# Mutations in a nanobody directed at a clostridial HI0074 protein

The starting design was a 112-residue nanobody, modelled against a nucleotidyltransferase substrate binding protein of the HI0074 family from Clostridium. Nothing was measured: all structures and effects on binding were computed.

Target sequence: MNSLNNERLKYISISMQDVIKDLDEIISIYDSQPIVIQKHLEQSFRTSFLQYKELLGNYMSQCLKILAISVNKITYADAIELCIKEEFLPKNEIVLYKTLSKFRNDTAHVYKKPPFKVLIEFYKEHRDFLINIIKTINSVIKKG

Starting binder: EVQLVESGGGLVQAGGSLRLSCVASGIPISDDLMAWYRQPPGNERDWVATIVLEVTLYADSVKGRFTVSRDNAKNTLYLQMNSLEPEDTATYYCWDNDNDIWGQGTLVTVSS

The predicted pose of the binder on its target:
Amino acid sequence: MNSLNNERLKYISISMQDVIKDLDEIISIYDSQPIVIQKHLEQSFRTSFLQYKELLGNYMSQCLKILAISVNKITYADAIELCIKEEFLPKNEIVLYKTLSKFRNDTAHVYKKPPFKVLIEFYKEHRDFLINIIKTINSVIKKG
Amino acid sequence: EVQLVESGGGLVQAGGSLRLSCVASGIPISDDLMAWYRQPPGNERDWVATIVLEVTLYADSVKGRFTVSRDNAKNTLYLQMNSLEPEDTATYYCWDNDNDIWGQGTLVTVSS
Repeated sequence: MNSLNNERLKYISISMQDVIKDLDEIISIYDSQPIVIQKHLEQSFRTSFLQYKELLGNYMSQCLKILAISVNKITYADAIELCIKEEFLPKNEIVLYKTLSKFRNDTAHVYKKPPFKVLIEFYKEHRDFLINIIKTINSVIKKG
Repeated sequence: EVQLVESGGGLVQAGGSLRLSCVASGIPISDDLMAWYRQPPGNERDWVATIVLEVTLYADSVKGRFTVSRDNAKNTLYLQMNSLEPEDTATYYCWDNDNDIWGQGTLVTVSS
């Protein structure tokens, strides 16, 4: 039972680390590229950034399952607070977690895609927050 | 009627300050991703600053000089612009990402 959860958590952690590598690489080469390549890099950045969000959601689902809490009986904000309390997420300002949830690729509202420049600036300013989540997941895996 | 109305633009000398306002009506903006964009004469519209919840983000060209803020009681977004440079000359637009609504813009001219 615990070993199955550990393998799922390892996959999430490794995948998040791969996303960070991809985002860092895009940032490092972006300014030196022709405009047509920059447009492709913007799409890749957006897709990878939103993949990080999906992986975080999958991790939180695993954490709630460990706590025997039904997903449909808890709000996102309460789930974040509980995961911080249980040391499944790092103690960062809850506003950063809520801000991540506002960056959505909502296909029902296709015109509401977050602008690339907003996403890249958020990433540059809050990269340590995203890395702290990964470090915390790795700590959870080691403890378990 | 749902609209965003910018104000506070004008002519200012380099080194000066201006405060832009964006008053929203017909929708609350308290939890929305709100942004300021600017369009320099003859150029594309560029992102300036974003506020989402309490998190603020800035383009590199304005960091340390501009401050975006929101007054929920007045349903108003602000842009405080300090240490203005001629390169800041543009029409400034307020944008509500959640509702995809733009204001009409307010012209800022920075003279040397």

With both chains numbered sequentially, the binder's CDR2 and nearby framework lay across target helices bearing Lys98 to Lys102 and Lys117 to Glu125. CDR1 touched target Lys102 and Phe103, while CDR3 reached Lys102 and Pro115. Each binder variant was built on, and compared with, the best design so far, termed the baseline.

## Leucine 57 to histidine

Leu57, in CDR2, packed against target Val118, Glu121 and Phe122. The variant was predicted to bind far worse than the baseline. It could not be placed reliably, perhaps because a polar ring suited this largely hydrophobic patch poorly.

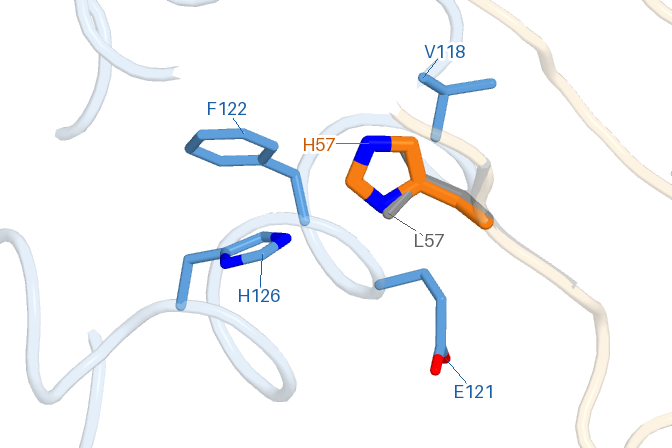
Leucine 57 to histidine, laid onto the earlier pose near Val118, Glu121 and Phe122, with the old side chain gray, the new orange and target residues blue. In every panel, a dashed line is a polar contact in that particular model; the text goes by what most predictions agree on, which may be fewer bonds.

## Aspartate 32 to asparagine

Asp32, in CDR1, only grazed target Lys102. The mutation was expected to leave affinity intact. Asn32 made no lasting contact, suggesting that the charge had contributed little.

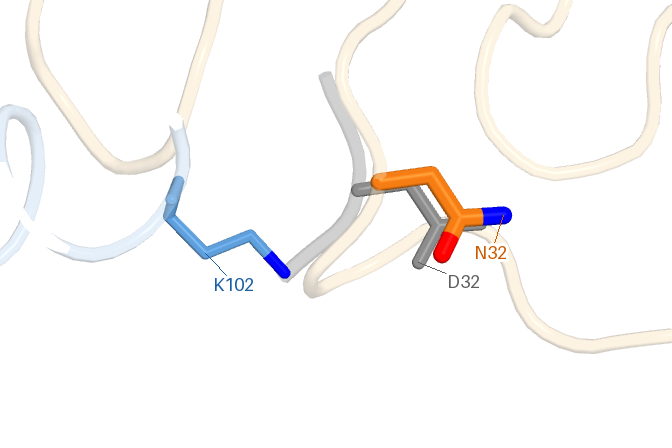
Aspartate 32 to asparagine, with target Lys102.

## Leucine 33 to isoleucine

Leu33, in CDR1, rested on target Phe103. The variant was a better predicted binder and became the baseline. Ile33 touched both Lys102 and Phe103, while binder Asp98 and Asp100 reached target Tyr111 and Lys112. The altered side-chain shape may have seated the loops better.

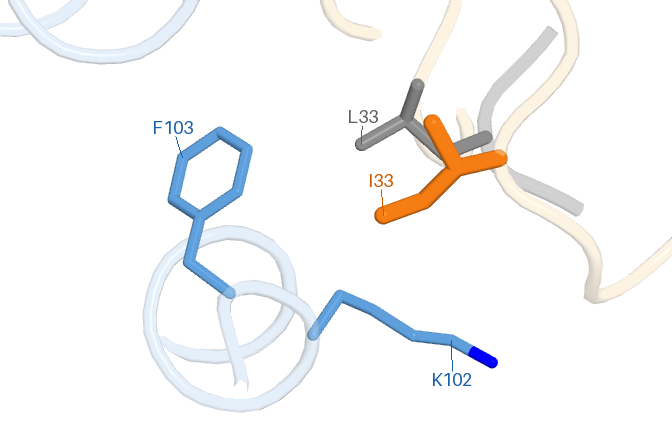
Leucine 33 to isoleucine, with target Lys102 and Phe103.

## Aspartate 32 to asparagine and tryptophan 95 to glutamate

Asp32 had no stable partner, whereas Trp95, in CDR3, packed against target Lys112 and Pro115. The complex was predicted to form more readily, and both mutations were kept. Neither new residue held a contact, and other CDR3 contacts with target Tyr111 and Lys112 disappeared, so contacts did not explain the gain. Asn32's earlier neutrality pointed tentatively to Glu95, whose charge might complement this lysine-rich region.

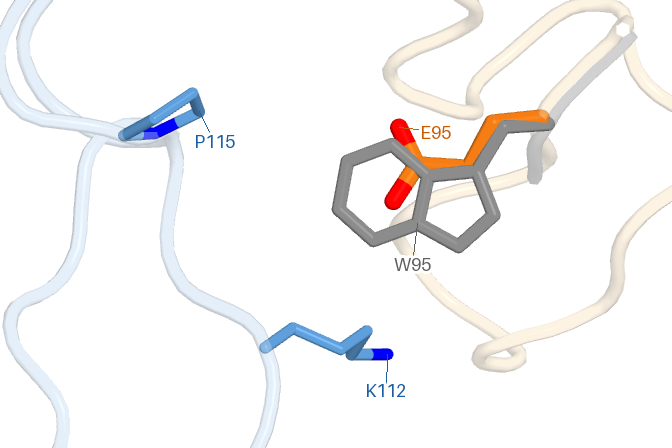
Tryptophan 95 to glutamate, with target Lys112 and Pro115.

## Valine 52 to isoleucine and asparagine 97 to tyrosine

Val52, in CDR2, lay against target Thr99, Lys102 and Phe103; Asn97, in CDR3, brushed Lys112 and Lys113. Predicted affinity was about level, and the baseline stood. Ile52 kept the same partners, while Tyr97 packed on both lysines and Pro115 and hydrogen-bonded to the Lys113 backbone, apparently without net benefit.

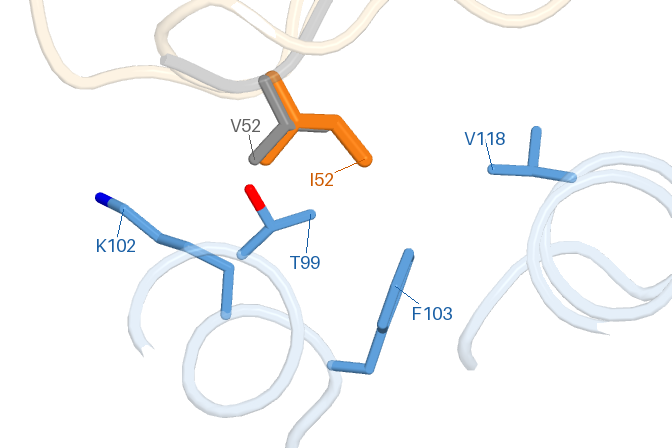
Valine 52 to isoleucine, with target Thr99, Lys102 and Phe103.

## Asparagine 97 to tyrosine

Asn97 again began at the fringe of target Lys112 and Lys113. Variant and baseline were computed to be roughly equivalent. Tyr97 packed on both lysines and Pro114 and hydrogen-bonded to the Lys112 backbone, and binder Asp98 paired with target Lys102. Burying the polar loop may have cost as much as these contacts returned.

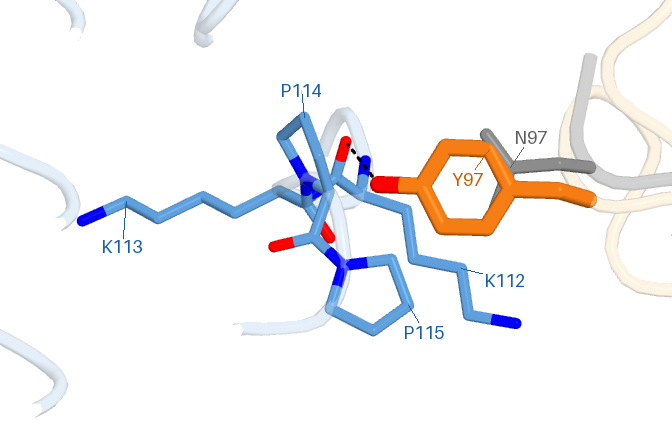
Asparagine 97 to tyrosine, with target Lys112 to Pro115.

## Isoleucine 33 to methionine

Ile33 contacted target Lys102 and Phe103. Affinity was expected to change little, and isoleucine stayed. Met33 touched only Phe103, which binder Val52 no longer reached. Since leucine had also touched only Phe103, the Lys102 contact alone could not explain isoleucine's earlier advantage.

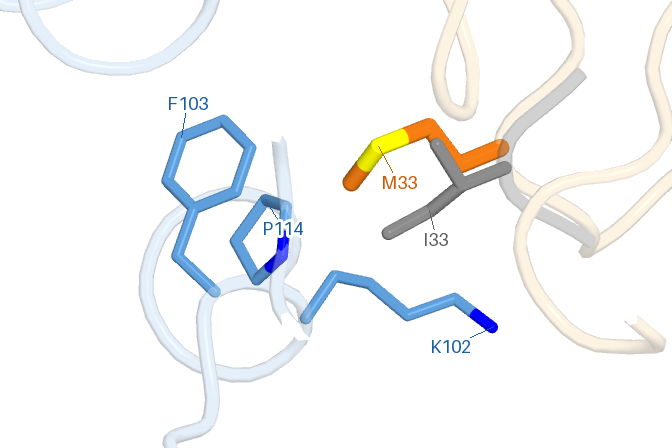
Isoleucine 33 to methionine, with target Lys102 and Phe103.

## Tyrosine 58 to methionine

Tyr58, in CDR2, scarcely reached target Glu121. The variant was modelled to bind about as well as the baseline and was not kept. Met58 remained peripheral, which probably explained the tolerance, although binder Asp46 gained a salt bridge to target Lys117.

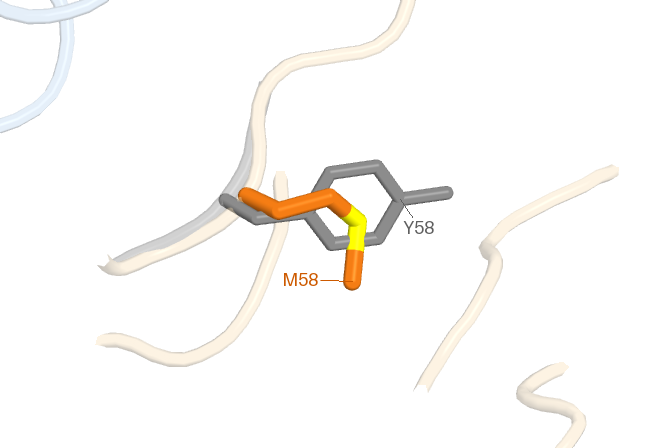
Tyrosine 58 to methionine, with no target residue near enough to draw.

## Aspartate 31 to tyrosine and leucine 57 to tyrosine

The backbone of Asp31, in CDR1, hydrogen-bonded to target Lys102, and Leu57 packed on Glu121 and Phe122. The complex was predicted to form far less readily. Tyr31 preserved the bond and Tyr57 added target Val118, but binder Trp47 lost target Glu121 and binder Lys63 lost Glu125. Bulk at 57 may have disturbed these framework contacts, though neither mutation was isolated.

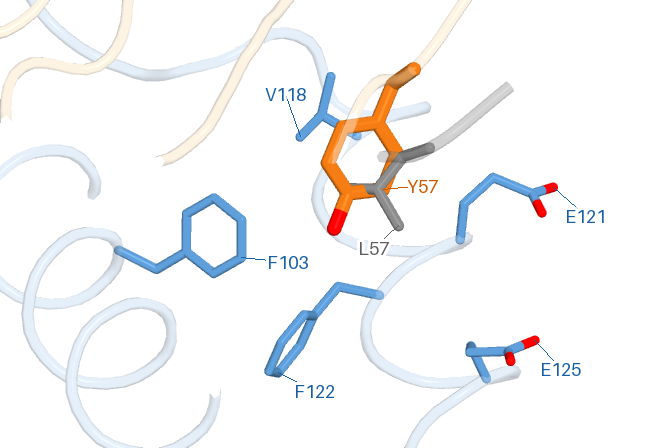
Leucine 57 to tyrosine, with target Val118, Glu121, Phe122 and Glu125.

## Threonine 50 to isoleucine and aspartate 98 to serine

Thr50, in CDR2, touched target Val118; Asp98, in CDR3, had no persistent contact in this baseline. Predicted affinity fell sharply. No dependable pose emerged, leaving crowding at 50 and lost charge at 98 both possible causes.

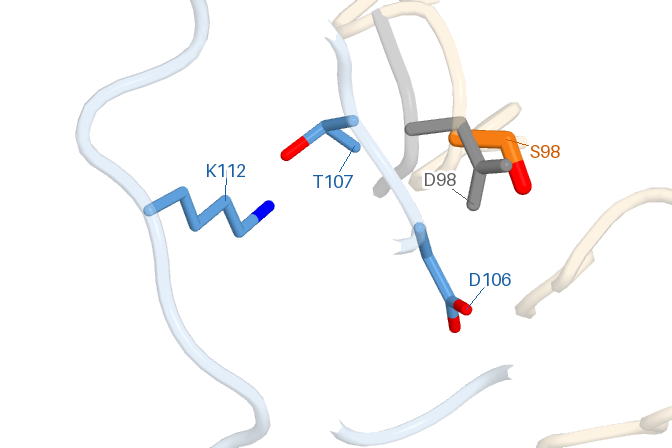
Aspartate 98 to serine, with target Asp106, Thr107 and Lys112.

## Valine 52 to leucine and leucine 57 to alanine

Val52 packed on target Thr99, Lys102 and Phe103, and Leu57 on Glu121 and Phe122. The variant compared unfavorably with the baseline in prediction. The binder shifted: Leu52 lost Lys102, Ala57 moved to Lys117 and Val118, and Trp47 left target Val118 and Glu121. Alanine was perhaps too small to hold the pose, though Leu52 may have contributed.

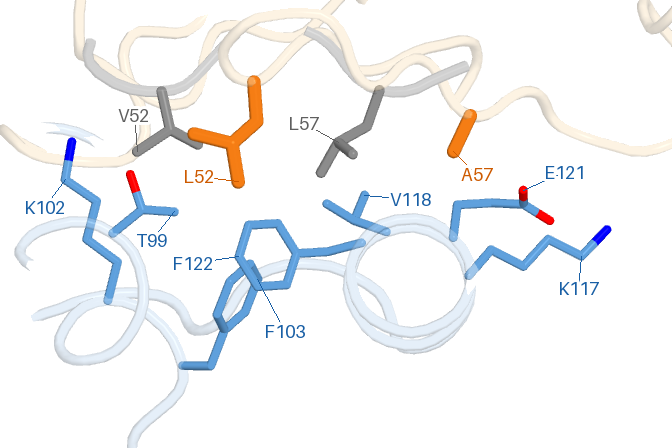
Valine 52 to leucine and leucine 57 to alanine, with target Thr99, Lys102, Phe103, Val118 and Phe122.

## Leucine 57 to glutamate

Leu57 sat against target Glu121 and Phe122. The mutation was expected to lower affinity greatly. In a shifted pose, Glu57 lost Phe122 and lay near the like charge of Glu121. Repulsion and lost hydrophobic packing probably outweighed new salt bridges from binder Asp31 to target Lys98 and Lys102.

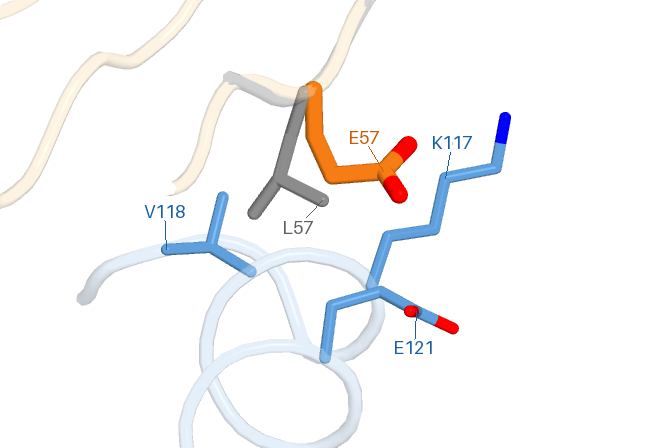
Leucine 57 to glutamate, with the old binder laid onto the new pose beside target Lys117, Val118 and Glu121.

## Valine 52 to isoleucine and leucine 53 to phenylalanine

Val52 contacted target Thr99, Lys102 and Phe103, and its CDR2 neighbor Leu53 touched Val95 and Lys98. The variant was a better predicted binder and became the baseline. Ile52 retained its partners, Phe53 added Thr99 and Lys102, and binder Asp98 formed a salt bridge with target Lys102. The broad ring plausibly covered the helix and its lysine stems more fully, although it was never tested alone.

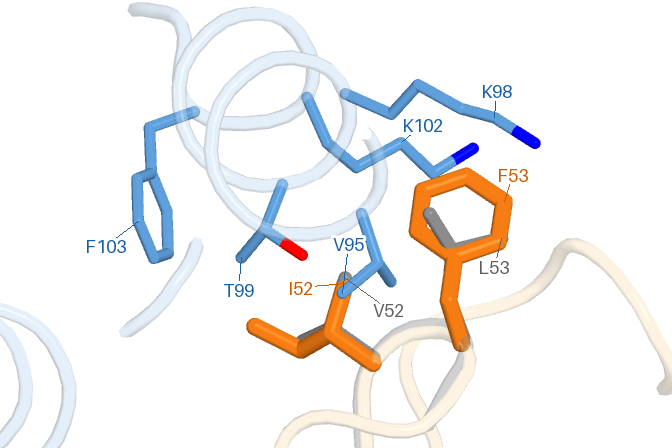
Valine 52 to isoleucine and leucine 53 to phenylalanine, with target Val95, Lys98, Thr99, Lys102 and Phe103.

## Leucine 57 to histidine and asparagine 97 to tyrosine

Leu57 now touched target Glu121, Phe122 and Glu125, while Asn97 packed on Lys113 and made a backbone hydrogen bond to it. The complex was predicted to form much less readily. The pose moved, with His57 hydrogen-bonding to Glu121 but losing Phe122, and Tyr97 bonding to the backbone of Lys102, Arg104 and Lys112. Given the earlier single mutations, histidine was the likelier cause.

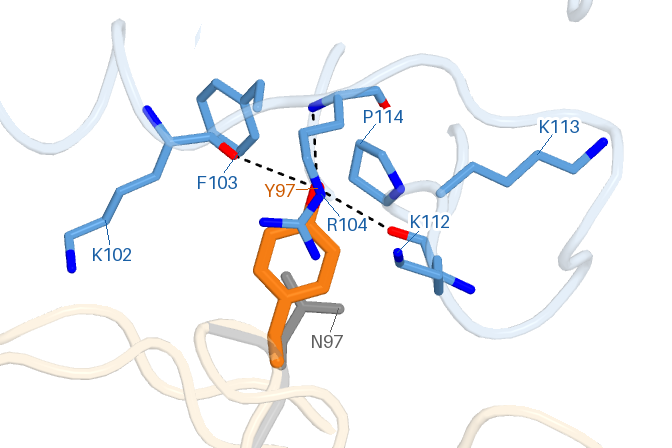
Asparagine 97 to tyrosine, with the old binder laid onto the new pose near target Lys102, Arg104, Lys112 and Pro114.

## Isoleucine 33 to leucine and asparagine 97 to tyrosine

Ile33 rested on target Lys102, and Asn97 on Lys113. Predicted affinity went down. Leu33 touched Phe103 instead, Tyr97 moved to Lys112 and Pro114, and binder Val55 lost target Phe122. The decline fitted the earlier preference for isoleucine over leucine, though Tyr97 could have contributed.

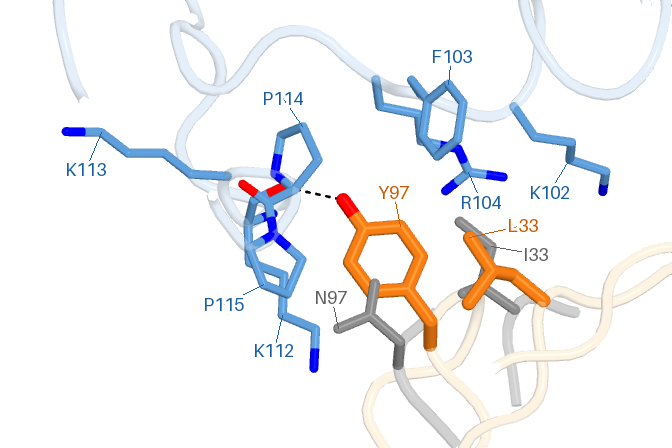
Isoleucine 33 to leucine and asparagine 97 to tyrosine, with target Lys102, Phe103, Lys112 and Pro114.

## Asparagine 97 to tyrosine and aspartate 98 to asparagine

Asn97 was bonded to target Lys113, and Asp98 was paired with Lys102. The variant was computed to bind worse than the baseline. Tyr97 engaged Lys112, Lys113 and Pro115, but Asn98 merely skimmed Lys102 and Asp106. The lost salt bridge was a plausible cause, though not an isolated one.

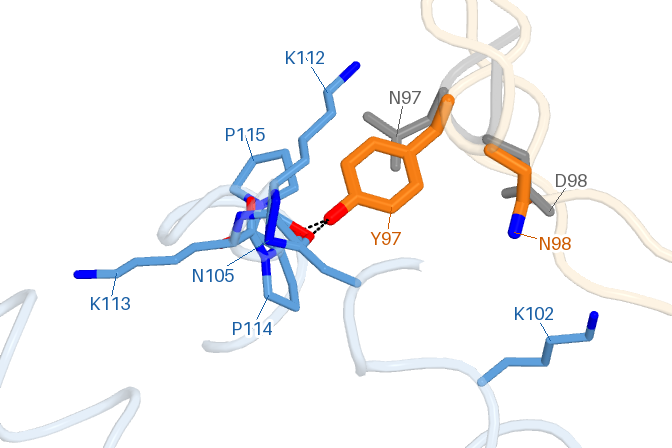
Asparagine 97 to tyrosine and aspartate 98 to asparagine, with target Lys102, Lys112, Lys113 and Pro115.

## Phenylalanine 53 to proline and asparagine 97 to tyrosine

Phe53 covered target Val95, Lys98, Thr99 and Lys102, while Asn97 held Lys113. The mutations were expected to reduce affinity severely. Pro53 kept no stable contact, and Tyr97 touched only Pro115. Proline probably removed valuable packing and may also have distorted CDR2.

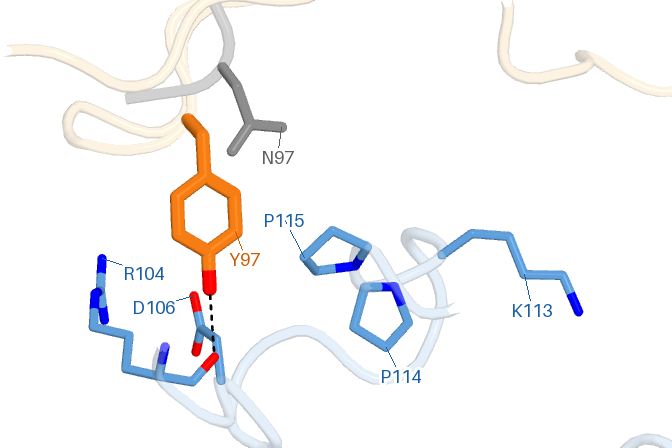
Asparagine 97 to tyrosine, with target Lys113, Pro114 and Pro115.

## Phenylalanine 53 to proline and leucine 57 to histidine

Phe53 packed around target Lys98 and Thr99, and Leu57 around Glu121 and Phe122. The variant was a far worse predicted binder. No reliable pose was found, presumably because CDR2 had lost hydrophobic packing on both helices.

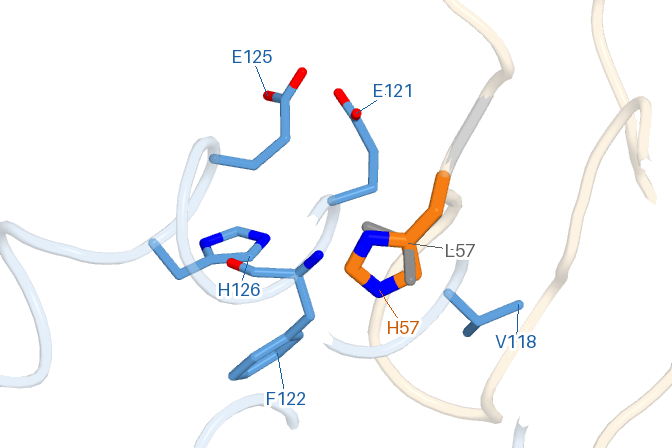
Leucine 57 to histidine, laid onto the earlier pose near target Val118, Glu121, Phe122 and Glu125.

## The resulting design and the target's preferences

The best design carried Asn32, Ile33, Ile52, Phe53 and Glu95. It was predicted to bind far better than the start, with a confidently modelled interface.

Final binder: EVQLVESGGGLVQAGGSLRLSCVASGIPISDNIMAWYRQPPGNERDWVATIIFEVTLYADSVKGRFTVSRDNAKNTLYLQMNSLEPEDTATYYCEDNDNDIWGQGTLVTVSS

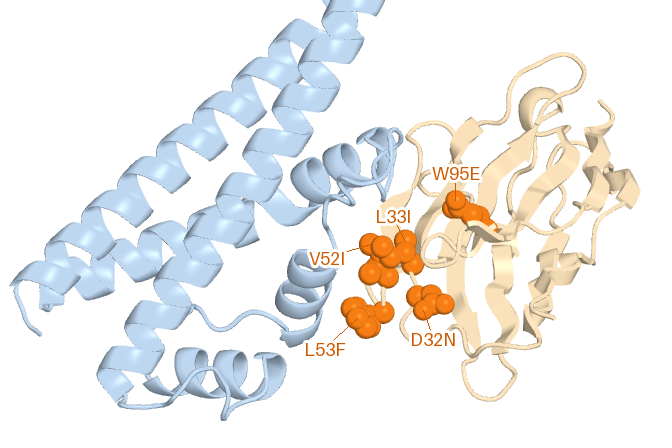
The final complex, with the target pale blue, the binder pale orange and the mutated side chains as orange spheres.

The predictions favored a hydrophobic CDR2 spanning both helices: phenylalanine at 53 over target Val95 to Lys102, isoleucine or valine at 52, and leucine at 57 against target Phe122. Binder Trp47 and Thr50 supported this patch at target Val118, and position 33 preferred isoleucine or methionine to leucine. Around the edge, binder Asp98 and Asp100 paired with target Lys102 and Lys113, and binder Lys63 with target Glu121 and Glu125.

Polar, charged, small or aromatic replacements at 57, proline at 53 and loss of the acid at 98 all appeared in variants with weaker predicted binding, though often alongside another mutation. Tyrosine at 97 added contacts without predicted benefit, so the models favored preserving the fit of CDR2 over enlarging the contact with the target's lysine-rich loop.